# Sequence changes in a helical minibinder for matrix metalloproteinase-19

## The starting complex

The starting design was an 84-residue minibinder that laid two long helices, here called helix 1 and helix 2, across matrix metalloproteinase-19 from the aphid *Schizaphis graminum*. The target sequence may be a single domain of that protein. Every structure and every outcome described here was computed; nothing was measured, and whether any of these designs really binds is unknown.

Target sequence: MDYGFPHFVNKVDAVMIHGIPQITYLFSGEYFWVYDDQHKLLLQRHRSIKEHFKGVKTPIDDVLTWKSGDTYFFTGNQYWKFNHKHNTTENGYPKNAAEFLLGCNP

Starting binder sequence: SKKKKKKKAQKKMEKILEEHRKKHKKLIKNDQEKVNKAIKNNDDDDDDDLVEKIFKHMEEFKEEKQKSEQEFQDQMEKVAKQLQ

Folding the sequences together gives this model.
């Protein structure tokens, strides 16, 4: 019997830490899990990335949170800036990962 | 020239990004191994202890990831300043 963690059934692909208070999102394949690790609560089980992180390409290779609070998803040689208000990637993405800092904050 | 300086900085940034992504995958792999070991060692009567151990490992991973992201951002900002 799994306990709602992706570790039991799948390899974890990437992790996002977001919000105030901080919430942990685990990504695996086409799904994600939401945890409040401060209160040790599983908030959501295996939710669809496609339905809740619109525009993000799976499987996710990495998630990066920038100092500005912006979230970037990386898959292959591409990256997407994510808009948390609308739960979708921003217009003008994907961009080539090699251009990450040259493109995101001049 | 400014073109040579920009190209050199871009190569540095690409290398730093690649190393950072490798470091994050290694952090995730280490967390997966710790959790898998806890699962293998669990008695059926200790499910609450297992969940507590898993959340402890996740919190340790969270702290390491945030620290690594700060270090990555500092490195990238230093290279970006060299373009000026």

In the modelled complex, helix 1 ran from the target's L101 and L102, past F74, D61 and D62, to the stretch from H7 to A14. Its Q10 and M13 met the leucines, R21 paired with D61, H24 met D62, and I28 lay against V12 and A14. Helix 2 ran from Y3 and F5, past Y35 and K40, to V15, I17 and the L64–K67 segment. Its F55 and M58 met Y35, K65 reached V15 and V63, and F72 lay between L64 and W66. Each candidate below changed the current lead, which at first was this design.

## The D61–K67 segment

The first candidate carried E69R. Binder E69, on helix 2, rested against target L64. When E69R was assessed, the binder was predicted to underperform the current lead by a wide margin, so the lead stayed as it was. The model no longer placed R69 reliably, leaving no new contacts to read. Reversing the charge may have been harmful, although the one contact with L64 does not explain so large a drop.

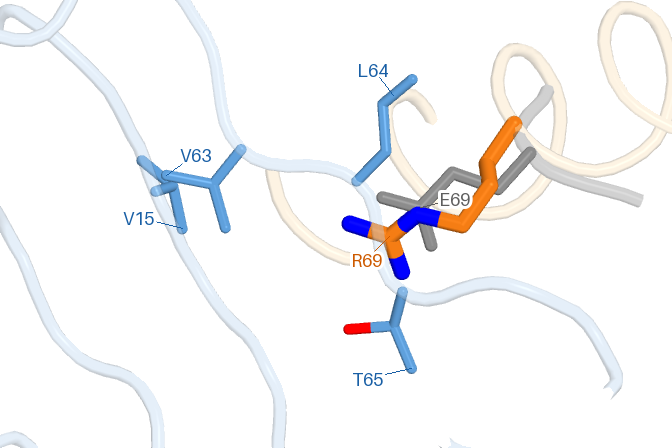
Close-up of E69R, with the old side chain gray, the new one orange and the target's V15, V63, L64 and T65 blue. Only one of the repeated predictions is pictured each time, with dashes for its possible hydrogen bonds; the text goes by what most predictions agree on, which may be fewer bonds.

The next candidate was H24K, on helix 1, where H24 hydrogen-bonded to target D62 and lay against it. If the binder was edited this way, the prediction was that it would bind the target far less strongly, and H24 was kept. The placement of K24 could not be trusted. A lysine should suit an acidic partner, so charge does not explain the loss; the longer side chain may simply have fitted badly.

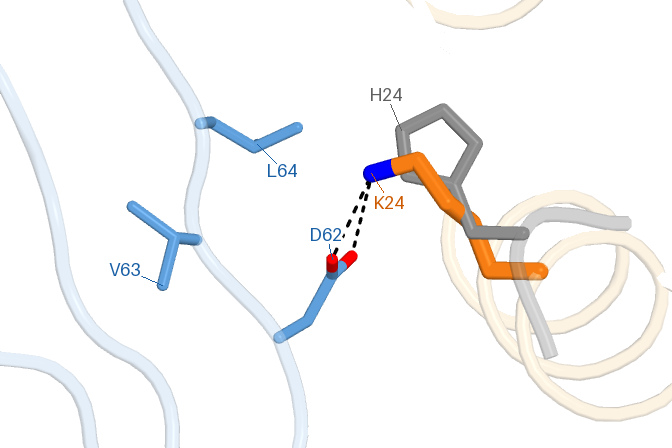
Close-up of H24K beside the target's D62, V63 and L64.

R21H came next, one turn earlier on helix 1. R21 formed a salt bridge with target D61, touched F74 and hydrogen-bonded to the backbone of G76. Predicted binding after the change was improved, and R21H was carried forward. H21 hydrogen-bonded to D62 and kept its contact with F74, while nearby Q32 moved its contacts from H7 to N10 and K11. A salt bridge had been exchanged for a hydrogen bond, so the contacts do not settle why histidine scored better.

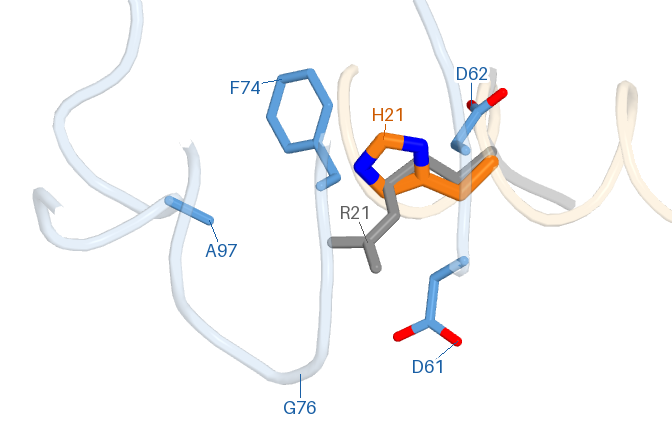
Close-up of R21H with the target's D61, D62, F74, G76 and A97.

Q73L tested the far part of helix 2. Q73 hydrogen-bonded to the backbone of target T65 and K67 and also lay against W66 and K67. The likely effect of Q73L was much weaker binding, by prediction, and the change was dropped. L73 still touched W66 and K67 but made neither hydrogen bond. Losing those polar contacts is the probable reason, since leucine cannot replace them.

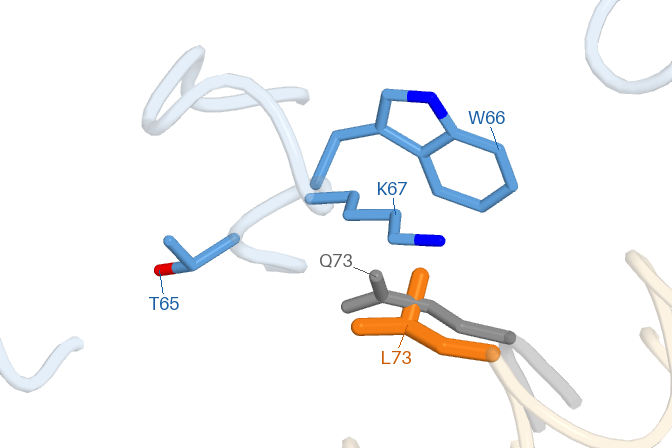
Close-up of Q73L with the target's T65, W66 and K67.

## Along both helices

One candidate combined Q10F, E52Y, F55Y and E69P. In the current lead, Q10 touched target L102, F55 lay against Y35 and K40, E69 met L64, and E52 had no lasting contact. Following these four changes, the binder was predicted to bind the target far less tightly, and the lead was unchanged. None of the new residues was placed dependably. Proline tends to disrupt a helix, so E69P may have contributed, but the set cannot be separated.

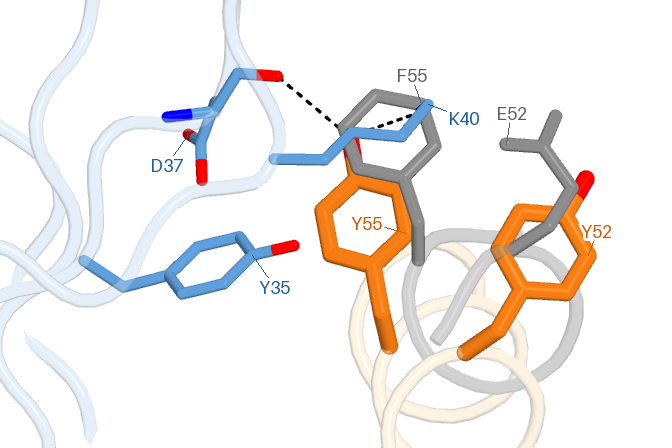
Close-up of F55Y and E52Y near the target's Y35, D37 and K40.

H24K then returned, together with F55M. H24 was bonded to target D62, and F55 lay against Y35 and K40. Assessed together, the pair was predicted to fall far behind the current lead and was not kept. Again the modelled position was unreliable. H24K had given the same result alone, so this candidate says little about methionine at 55.

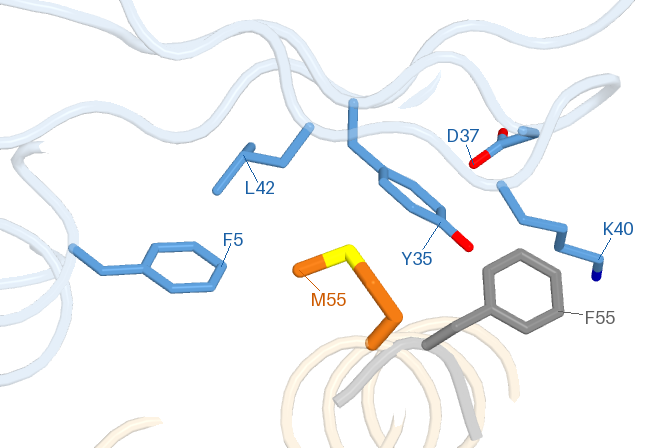
Close-up of F55M with the target's F5, Y35, D37, K40 and L42.

The following candidate joined V35P, L50Y, I54V and Q66M. V35 touched target V9, L50 met M1 and F5, I54 met F5, and Q66 only grazed I17 and Q22. If edited in these four places, the binder was predicted to bind less strongly, and the lead stood. The binder shifted on the target. Y50 kept F5 and M66 reached I17, but P35 and V54 held no lasting contact. Lost nonpolar contact with V9 and F5 may be part of the cause.

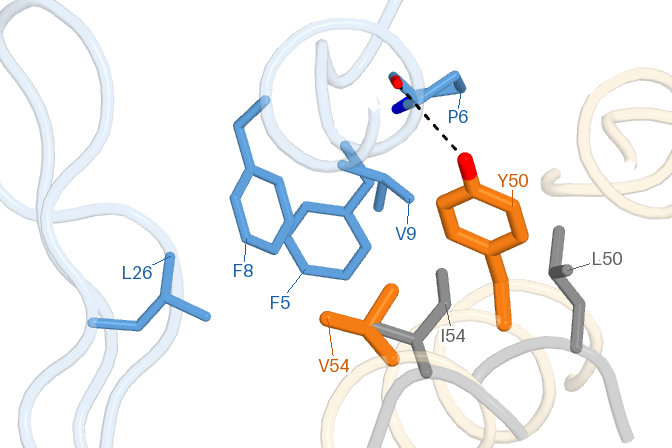
Close-up of L50Y and I54V, the old binder laid onto the new pose, with the target's F5, P6, F8, V9 and L26.

K25T, I39V, K62L and K65M were tried together. K25 hydrogen-bonded to the backbone of target D13 and D61, K62 formed a salt bridge with D37, K65 hydrogen-bonded to the backbone of V15 and V63, and I39 made only slight contact. Predicted binding after the four changes was greatly reduced, and none was kept. No dependable position emerged for the new residues. Three lysines and their polar contacts went at once, which may have cost too much, though no single loss can be blamed.

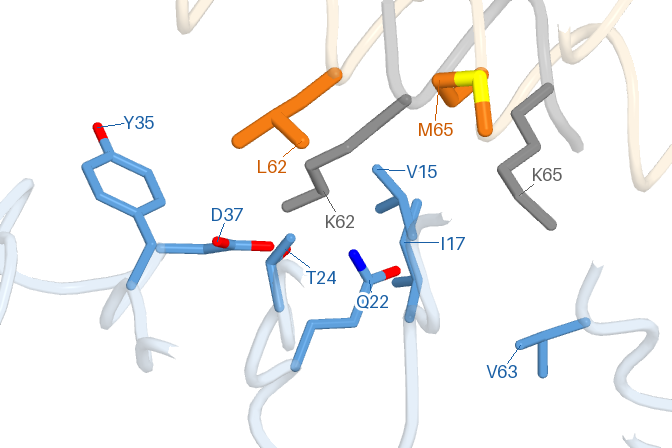
Close-up of K62L and K65M with the target's V15, I17, Q22, T24, Y35, D37 and V63.

## The V15–I17 and Y35–L42 strands

M58L and K65F, both on helix 2, formed the next candidate. M58 lay against target Y35, and K65 held the backbone of V15 and V63 while touching V15's side. The likely effect of the pair was stronger binding, by prediction, and both were carried forward. L58 kept Y35, while F65 gave up the hydrogen bonds and covered V15 and I17. A large nonpolar ring probably suits those two nonpolar residues, although M58L may have shared in the gain.

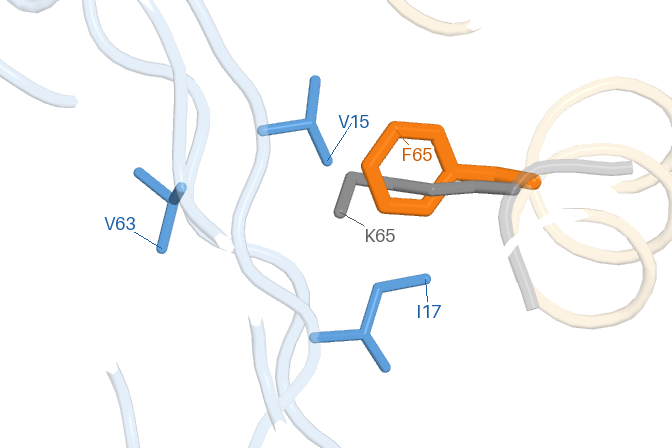
Close-up of K65F over the target's V15, I17 and V63.

Q10F, N36R, F55N and Q66L were then combined. Q10 touched target L102, N36 touched nothing lasting, F55 lay against Y35 and K40, and Q66 met I17 and hydrogen-bonded to Q22. Following these changes, the binder was predicted to bind the target more tightly, and all four entered the current lead. F10 covered both L101 and L102, R36 hydrogen-bonded to the backbone of N10, N55 did so to that of L42, and L66 stayed on I17. Nonpolar side chains at 10 and 66 match their nonpolar neighbors, but the gain belongs to the set.

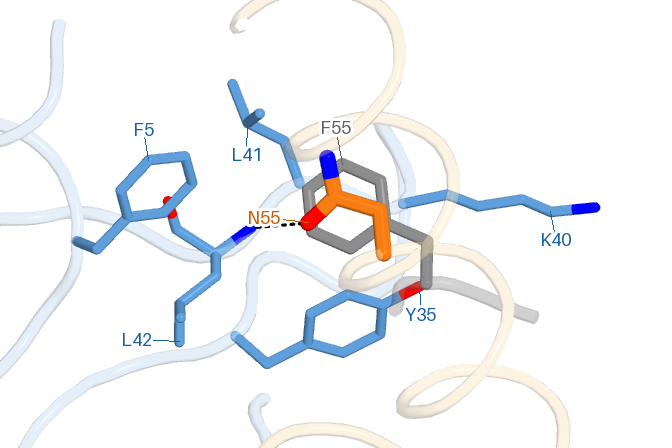
Close-up of F55N with the target's F5, Y35, K40, L41 and L42.

## The L64–K67 edge and the D62 site

A candidate with H20Q, E69H, F72V and Q73M followed. H20 and E69 brushed target L64 and T65 respectively, F72 lay against L64 and W66, and Q73 hydrogen-bonded to the backbone of T65 and touched K67. Assessed as a set, these changes were predicted to leave the binder far behind the current lead, which was retained. Q20 and H69 gained contacts, but V72 lost its own and M73 met only W66. The missing aromatic ring and hydrogen bond may explain part of this.

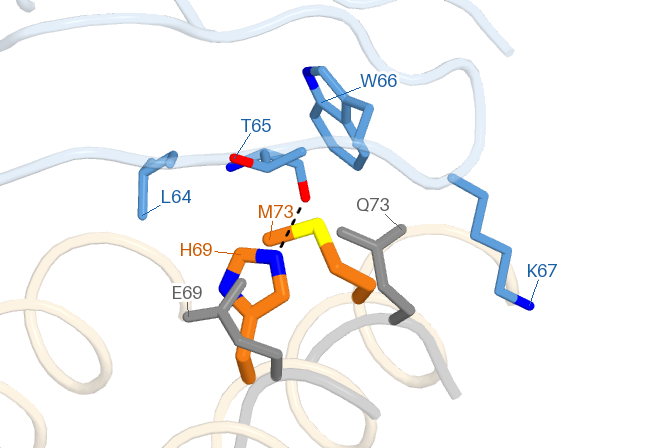
Close-up of Q73M and E69H with the target's L64, T65, W66 and K67.

D47L and E69Y came next. D47 had no lasting target contact, and E69 only brushed T65. If edited this way, the binder was predicted to bind far less strongly, and neither change was kept. Yet L47 reached target Y3, and Y69 met L64 and hydrogen-bonded to the backbone of V63. The added contacts do not explain the loss.

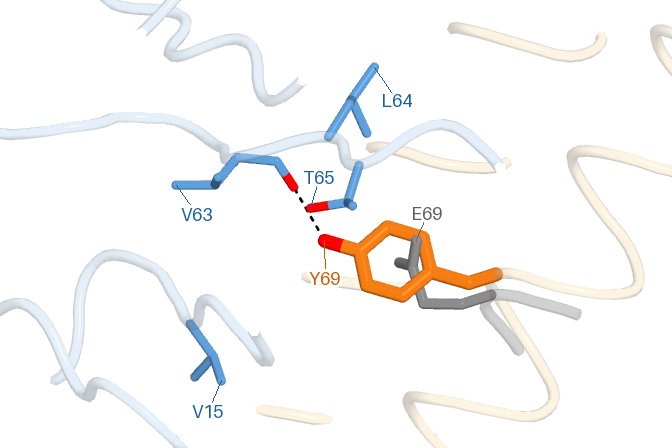
Close-up of E69Y with the target's V15, V63, L64 and T65.

D47L reappeared with H21R, which restored the starting arginine. H21 hydrogen-bonded to target D62 and touched F74; D47 was again free. Predicted binding after both changes was essentially unchanged, and the current lead was kept. R21 formed a salt bridge with D62 and stayed on F74, and L47 met L42. Either basic side chain seems able to serve beside this acid. The result also suggests that E69Y, more than D47L, weighed on the previous candidate.

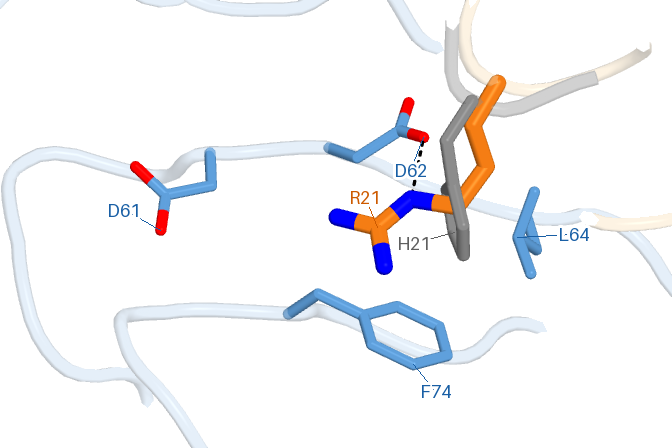
Close-up of H21R with the target's D61, D62, L64 and F74.

H24N, Q32W, V51L and N55T were combined next. H24 was bonded to target D62, Q32 hydrogen-bonded to the backbone of V9, N10 and V12, V51 touched F5, and N55 held the backbone of L42. The likely effect was binding neither stronger nor weaker, by prediction, so the lead did not change. N24 kept D62, W32 spread over F5 to V12, and T55 met Y35 and K40, but L51 lost F5. Gains and losses may have balanced.

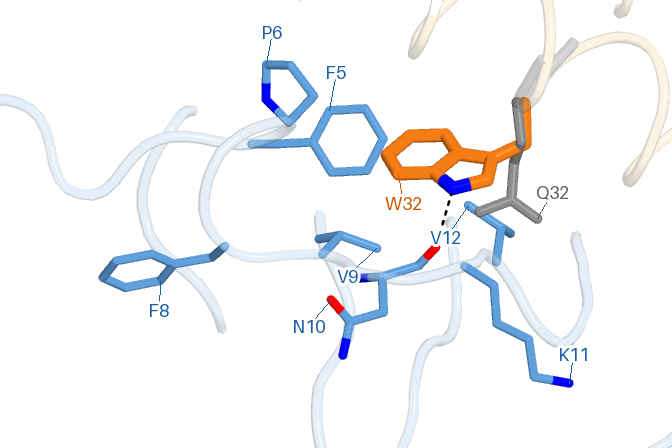
Close-up of Q32W with the target's F5, P6, F8, V9, N10, K11 and V12.

## The V15 patch and the L101–L102 helix

I28Y and F65L were tried where both helices approach target V15. I28 touched V12, A14 and V15; F65 covered V15 and I17. Following these changes, the binder was predicted to bind the target far less tightly, and the lead remained. Y28 kept its neighbors and added hydrogen bonds to D62 and the backbone of V15, while L65 held the same two residues. The contacts therefore do not account for the drop; a bulkier, polar side chain at 28 may have been poorly accommodated.

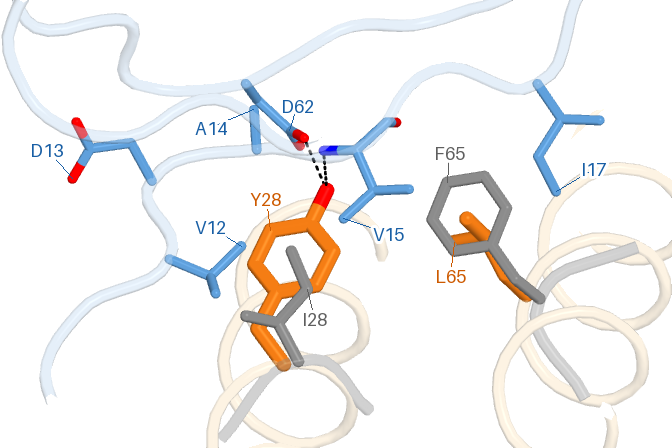
Close-up of I28Y and F65L with the target's V12, D13, A14, V15, I17 and D62.

The next candidate paired F10Y with E69I. F10 covered target L101 and L102, and E69 brushed T65. Once assessed, it was predicted to underperform the current lead by a wide margin and was set aside. Y10 kept only L102, and I69 still just brushed T65. The added hydroxyl may sit poorly among leucines, but E69I was changed too, so the cause is open.

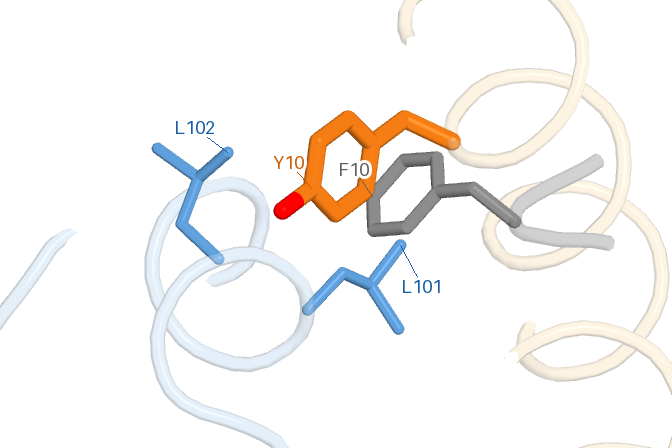
Close-up of F10Y beside the target's L101 and L102.

E14Q and E69Y made up another candidate. E14 lay against target L101, and E69 brushed T65. If edited this way, the binder was predicted to bind the target far less strongly, and the lead was left alone. Q14 kept L101, and Y69 gained L64 and T65. Both changes removed a negative charge, which may matter more than the contacts show.

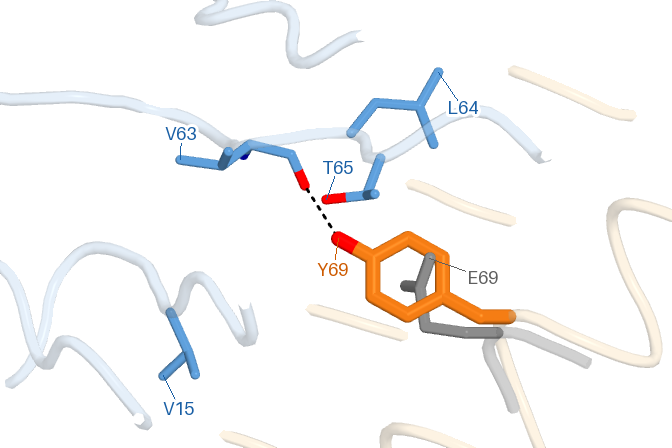
Close-up of E69Y in the candidate with E14Q, with the target's V15, V63, L64 and T65.

## The final design

The best design overall was the lead formed when Q10F, N36R, F55N and Q66L joined R21H, M58L and K65F. It was predicted to bind far more strongly than the starting design, with a confidently modelled interface.

Final binder sequence: SKKKKKKKAFKKMEKILEEHHKKHKKLIKNDQEKVRKAIKNNDDDDDDDLVEKINKHLEEFKEEFLKSEQEFQDQMEKVAKQLQ

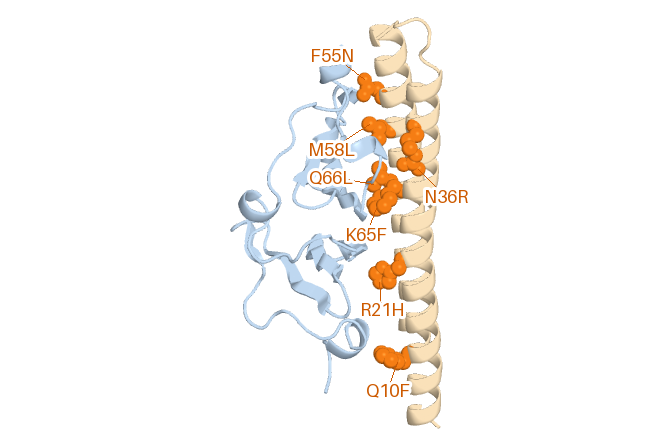
The whole final complex, target pale blue and binder pale orange, with the side chains that differ from the start as orange spheres.

## What this target wants from a binder

The predictions favor nonpolar side chains where the target is nonpolar: phenylalanine at binder position 10 over L101 and L102, phenylalanine at 65 over V15 and I17, leucine at 66 over I17, and isoleucine at 28 against V12, A14 and V15. Support for each is shared with accompanying changes. F72, over L64 and W66, also looks worth keeping.

Beside the target's acids, they favor polar or basic partners. Histidine or arginine at 21 can serve D62; histidine at 24 does too, and asparagine was tolerated there within a set, whereas lysine was not. K62 pairs with D37, and K25 holds the backbone of D13 and D61, though neither was tested alone.

Q73 should keep its hydrogen bond to the T65 backbone, since leucine alone was predicted to cost much and methionine appeared in another poor set. Asparagine at 55 offers a similar bond to L42, with threonine tolerated in combination.

The clearest warning concerns E69. Arginine alone, and proline, histidine, tyrosine or isoleucine in company, all came with large predicted losses. Its contacts are too slight to say why, but the predictions favor leaving this glutamate alone, even when a replacement appears to touch more of the target.